# Reading a nanobody interface, swap by swap

The surface this nanobody covered was a patchwork of strands and loops, where leucines, an isoleucine and tyrosines lay among polar and charged side chains. It belonged to an archaeal protein annotated as containing an oxoglutarate/iron-dependent oxygenase C-terminal degradation domain. All structures and binding changes here were computed, not measured.

Target sequence: MPEINFYYLEEATLSNLNRIFNSSDFPFVRLSKFLDIDSVDYNPSLVEEENIGYFKRNSSKAVLEDFWKSPNFLKFLKKVTGLTLSFRDAKHLSYGAGDYSLLHTDELESNRLAVVYDFTKKWRLEWGGYDLYTSPDKEPLICNRDYGSLMIVKLNEGDLSCTRYVSLKSKESAVIDFATFIAE

Starting nanobody: QVQLVESGGGLVQAGGSLRLSCAASESNLIIFAMGWFRQAPGPEREFVATIDWFLGETYYRNSVKGRFTISRDNAKNTVYLQMNNMKPEDTAVYYCAARLKRRGSRGGEKEYWGQGTQVTVSS

Predicted structure:
């Protein structure tokens, strides 16, 4: 099981992250180099998914599923967010050339935490494939591909997320673990 | 029960144009996406075009890109498909599809389909 980068376990860091996360009506934090691993050489059994007006992509069981469920990670999330959370679901998602997801709730309208770990290497910005989070009457959040980063965002009723279209010129896939936790 | 009501199908000569429309039958909906699929004689239903309702972004099957244009009218909960320079291989039953939910309902969006409209392109 991969380890959280020691920087994010320091009490001063956690206190600062909690303050930042709770400073906005649309709370989020982005953590670079979150896990202390050299590389992820995982070859998941990807299955092509296509759903009408929703997404076209490949998916598998989350690469870090045991980590997302772990007591240590849940404790970390509680310290950062201040929320009481339970694990709901996680998937590994791969978006190749021409793939996308449209804005959606992940079949949830309840208050939830989206947690996204980025496995994407060698990405060019012109290929698209970034994550987008929206909240009514708020500026959208754009999360570009960044290997080893962790995005934590609170999504309330009416909030949506997607992975934007990947250009047909892309030579790589945008690859993430997407985990959802129910708040309260 | 939410219904999708399609119109605009018919017979057209190759090189001609048709415009399809599809309206959701209820008010008080949250629409996430609407789009068009088609089924030619045979078992396969194929994607044609979709529009993201919040961003207005459009996605097309490669074989129709540049010839077909999807658009929307948010106030009318309506999606349109403008089909230009039509070819015999565009002959199919065209289905409207949407992902939407009623405001205040529990859970997230669900998938809805129209009954289809025949489009025939003669050579």

Numbering runs sequentially along each chain, without an antibody scheme. Every swap was made on the binder, starting from the best design so far, called the current lead.

## Step 1: G107N

G107, in the binder's CDR3 loop, only grazed target E109. Replacing it with asparagine brought a predicted loss in affinity, so the starting design stayed. The variant could not be placed reliably on the target. Glycine permits backbone bends that other residues resist, and the loop may have needed that freedom.

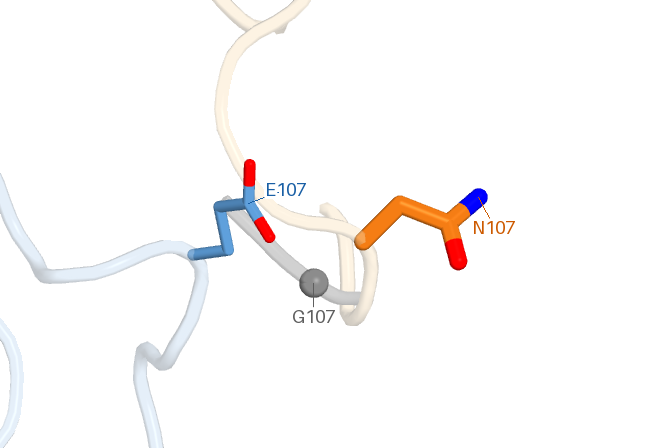
G107N laid onto the earlier pose near target E107, with the old side chain gray, the new one orange and target residues blue. Only one of the repeated predictions is pictured each time, with dashes for its possible hydrogen bonds; the text follows the consensus of the predictions, so the two can differ.

## Step 2: Y59D

Y59 in CDR2 rested against target Y100, L102 and Y165. Of the current lead and the Y59D variant, the lead was predicted to bind far better. No dependable pose emerged, but aspartate probably stripped away a broad aromatic contact while putting a charge beside a largely hydrophobic patch.

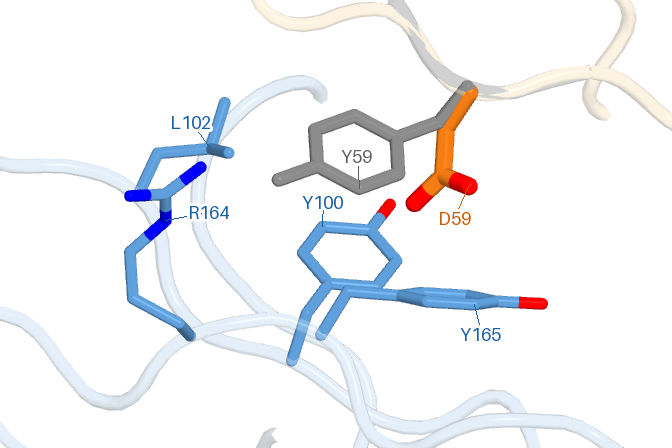
Y59D overlaid on the earlier pose, with target Y100, L102, R164 and Y165.

## Step 3: L55F/R99L

L55 in CDR2 touched target L103 and R164, while R99 in CDR3 leaned on target Y54. Making both swaps was predicted to loosen the binder's grip sharply, and the new contacts were uncertain. Phenylalanine may have been too bulky, or leucine a poor substitute for a long, positive side chain. Neither swap was tested alone, so the blame could not be assigned.

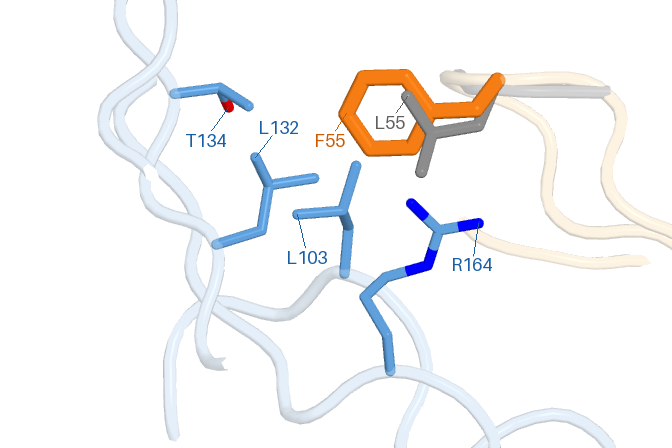
L55F overlaid on the earlier pose, with target L103, L132, T134 and R164.

## Step 4: K101S

K101 in CDR3 had no lasting contact with the target. With serine there, computed affinity fell far below that of the current lead. The variant had no convincing pose, and the lysine's contacts did not explain the drop. One possibility is that its long, positive side chain was drawn toward the target's acidic loops without a fixed partner.

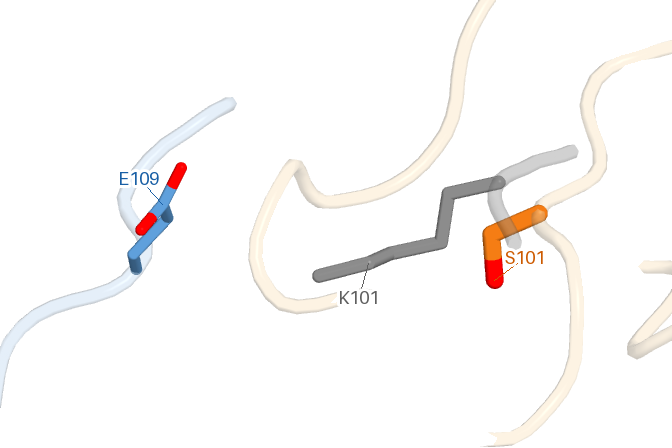
K101S beside target E109.

## Step 5: E109T

The binder's own E109, in CDR3, formed a hydrogen bond with target T105. Between E109T and the current lead, the predicted advantage went heavily to the lead. The variant's placement was unresolved. Threonine can form hydrogen bonds too, but it may have been too short to reach the same partner.

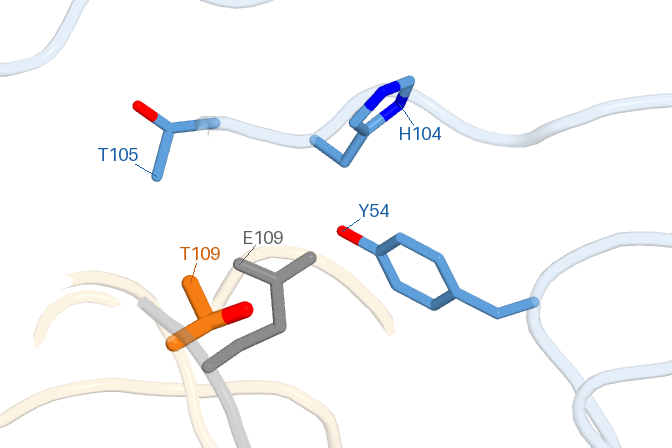
Binder E109T with target Y54, H104 and T105.

## Step 6: E111I

E111 in CDR3 lay against I52, a target loop residue. The E111I variant showed a loss in modelled affinity and gave no trustworthy pose. Pairing isoleucines sounds attractive, but glutamate can offer its carbon stem to a neighbor while keeping its charged tip in water. A branched, oily residue may have suited that setting less well.

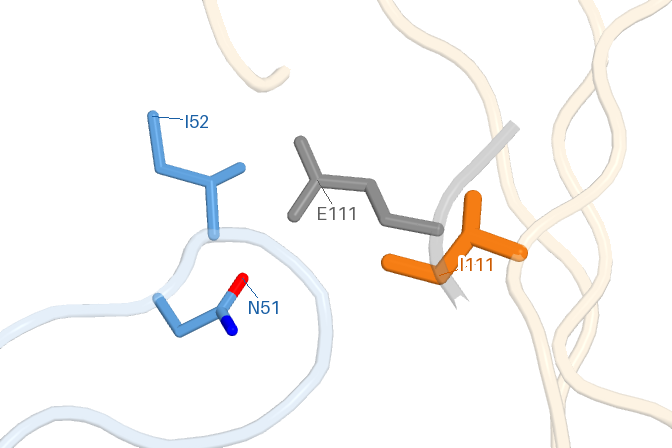
E111I with target N51 and I52.

## Step 7: T50W

T50 in CDR2 brushed target G53, Y100 and L102. Of the current lead and T50W, the lead was expected to be the better binder. Where the variant would sit was unclear. Light contact need not mean spare room, and tryptophan's large ring system may have crowded the interface.

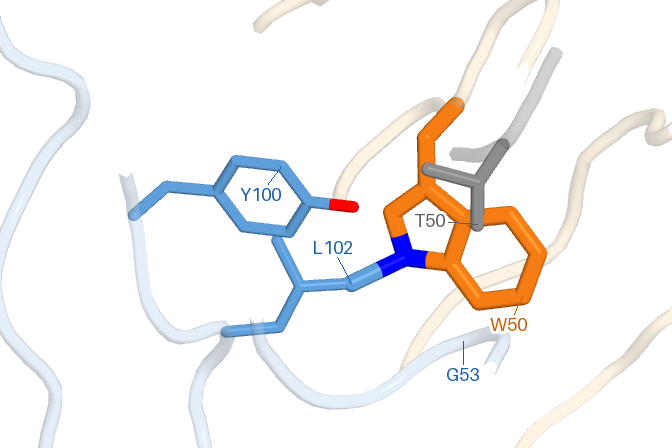
T50W with target G53, Y100 and L102.

## Step 8: E109L

This swap put leucine in place of binder E109, the hydrogen-bond partner of target T105. Grafted onto the current lead, it greatly weakened the predicted grip. No reliable complex emerged. Leucine's side chain cannot form hydrogen bonds, which suggested that hydrophobic bulk was no substitute for glutamate's polar tip.

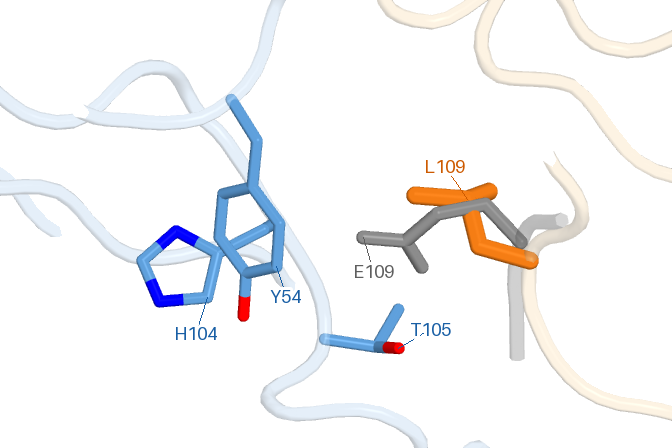
Binder E109L overlaid on the earlier pose, with target Y54, H104 and T105.

## Step 9: E109D

Aspartate kept the charge of binder E109 while shortening, by one carbon, the side chain that met target T105. Computed affinity decreased steeply, and the pose was again uncertain. With threonine, leucine and aspartate all faring badly, the simplest reading was that this position needed an acidic group at glutamate's full reach.

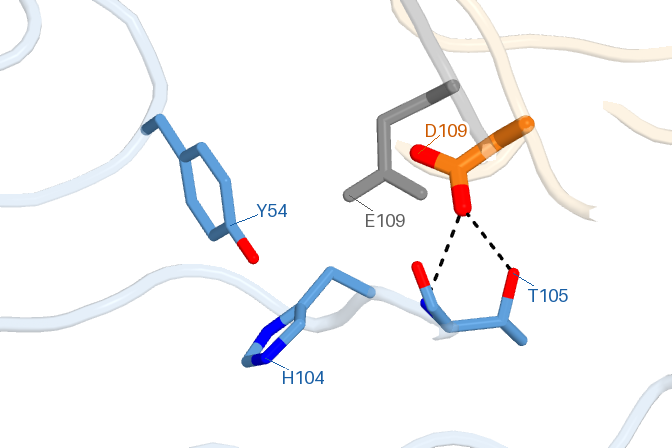
Binder E109D with target Y54, H104 and T105.

## Step 10: D52Q

D52 in CDR2 sat against target L102. In predicted binding, the current lead, still the starting design, held a wide advantage over D52Q. The variant's contacts could not be read with confidence. Glutamine is longer and neutral, so it may have fitted the edge of this target loop less well than a compact acid.

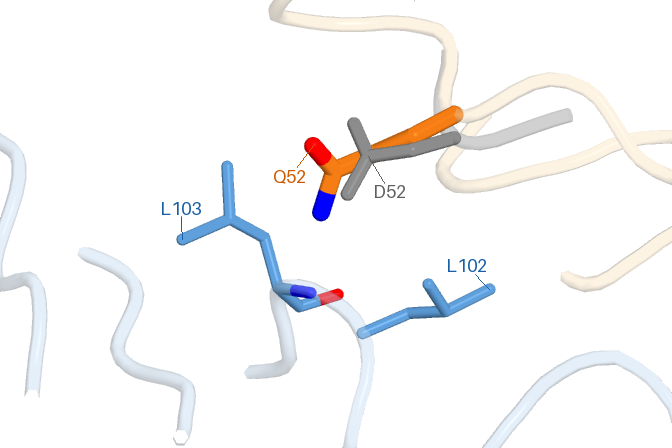
D52Q with target L102 and L103.

## Step 11: A97P/K101R

Both swaps fell in CDR3, where A97 only skimmed target I52 and K101 had no steady partner. The pair produced a predicted gain in affinity and became the current lead.

P97 now nestled against target I52, and R101 formed a salt bridge with target E157. Elsewhere, binder F32 traded its contact with target H104 for one with target Y54. Binder D52 gained a hydrogen bond to the backbone of target L103, and binder E109 gained one to target Y54. Proline may have steadied the base of CDR3, while arginine kept the positive charge and added reach. Because they arrived together, neither could claim the credit alone.

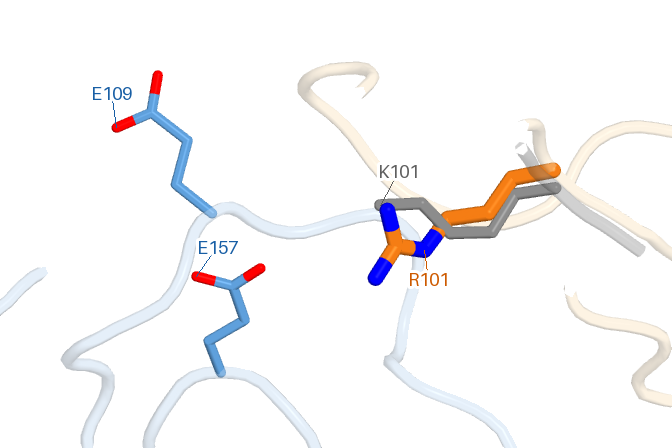
K101R with target E109 and E157.

## Step 12: G108L

In the new lead, G108 of CDR3 made glancing contact with target T105, E107 and L108. Of that lead and G108L, the lead was by far the stronger predicted binder. The variant found no well-defined pose. Leucine may have collided with the target loop or distorted the backbone next to binder E109.

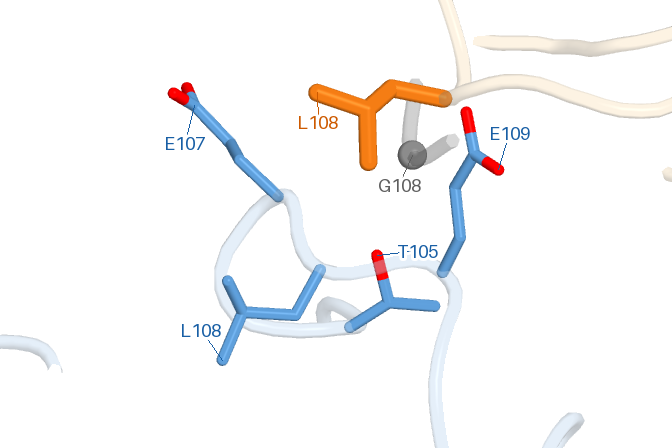
G108L with target T105, E107, L108 and E109.

## Step 13: A33L

A33 in CDR1 was tucked against target Y54. Enlarging it to leucine was predicted to weaken the binder's hold severely. The resulting arrangement was uncertain, but alanine's methyl group probably already filled the space beside the tyrosine.

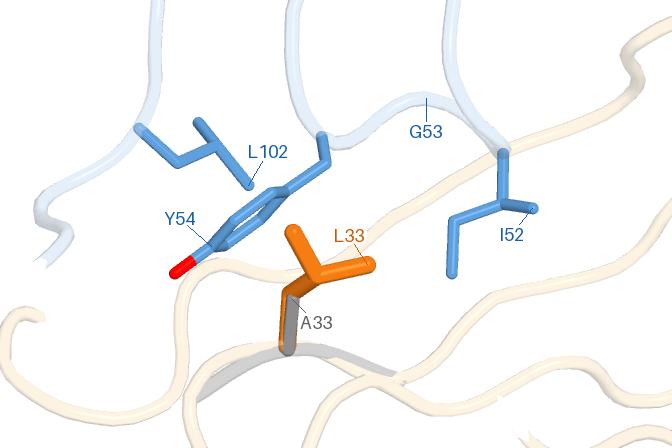
A33L overlaid on the earlier pose, with target I52, G53, Y54 and L102.

## Step 14: R99K

By now, R99 in CDR3 lay against target I52 and Y54 and formed a salt bridge with target E107. With lysine in its place, computed affinity increased, and the swap joined A97P/K101R in the current lead.

K99 kept the contacts with target I52 and Y54 but exchanged the salt bridge for a hydrogen bond to target N51. Binder E57 also settled against target R164. The slimmer lysine may have fitted this spot better while preserving a long stem and a positive charge. Exposed salt bridges are often worth less than they appear, because water competes for both partners.

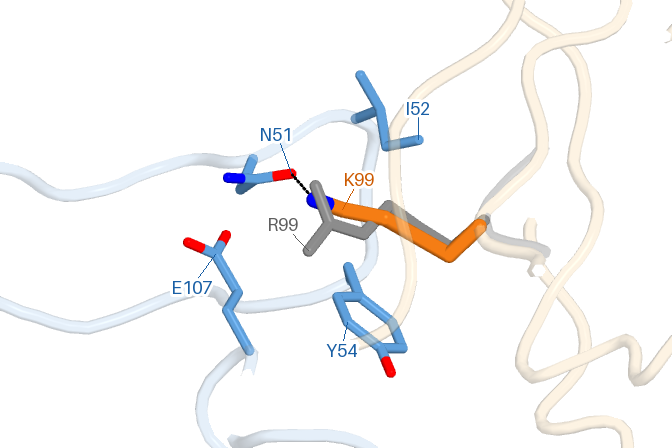
R99K with target N51, I52, Y54 and E107.

## Step 15: I51M

I51 in CDR2 had only a faint contact with target L102. Between I51M and the current lead, the predicted advantage went to the variant, which was kept.

M51 touched target L102 just as lightly, and binder E57 lost its close packing with target R164 while retaining their salt bridge. These contacts did not explain the gain. The more flexible methionine may have acted indirectly, by adjusting how CDR2 sat on the nanobody's core.

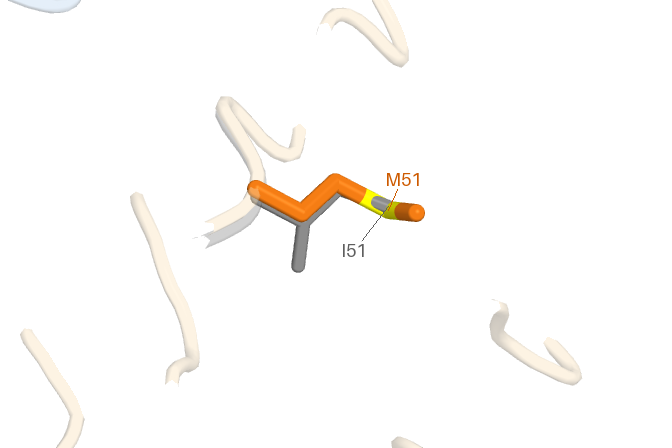
I51M, with no target residue close enough to be drawn.

## The resulting design

The best design carried I51M/A97P/R99K/K101R. It was predicted to bind far better than the starting nanobody, and its interface was modelled with confidence.

Final sequence: QVQLVESGGGLVQAGGSLRLSCAASESNLIIFAMGWFRQAPGPEREFVATMDWFLGETYYRNSVKGRFTISRDNAKNTVYLQMNNMKPEDTAVYYCPAKLRRRGSRGGEKEYWGQGTQVTVSS

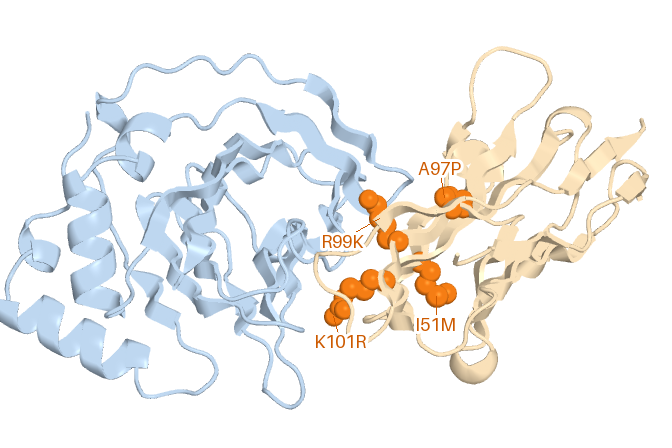
The whole final complex, with the target pale blue, the binder pale orange and the side chains that differ from the start as orange spheres.

## What this target wants from a binder

The predictions favored hydrophobic cover for the target's leucines and tyrosines. Binder Y59 spanned target Y100, L102 and Y165, a role suited to an aromatic ring. Binder F54 and L55 covered target L103, and binder F32 met target Y54, T105 and L160. Target I52 was surrounded by binder F37, P97, K99, E111 and W113. Several of these positions were never varied, so their importance was inferred from structure alone.

Polar positions appeared to need the proper reach. The predictions favored glutamate at binder 109, hydrogen-bonded to target Y54 and T105, and aspartate at binder 52, bonded to the backbone of target L103. They also favored long, positive side chains in CDR3: lysine at 99, reaching target N51, and arginine at 101, tested only alongside P97. In the final model, that arginine paired with target E109 instead of E157.

The changes to avoid, by these predictions, were larger residues at the small binder positions A33, T50, G107 and G108, shortening or neutralizing binder E109, and giving up the ring at 59 or the charges at 52, 101 and 111. The predicted gains came from modest changes in shape that left each position's charge intact.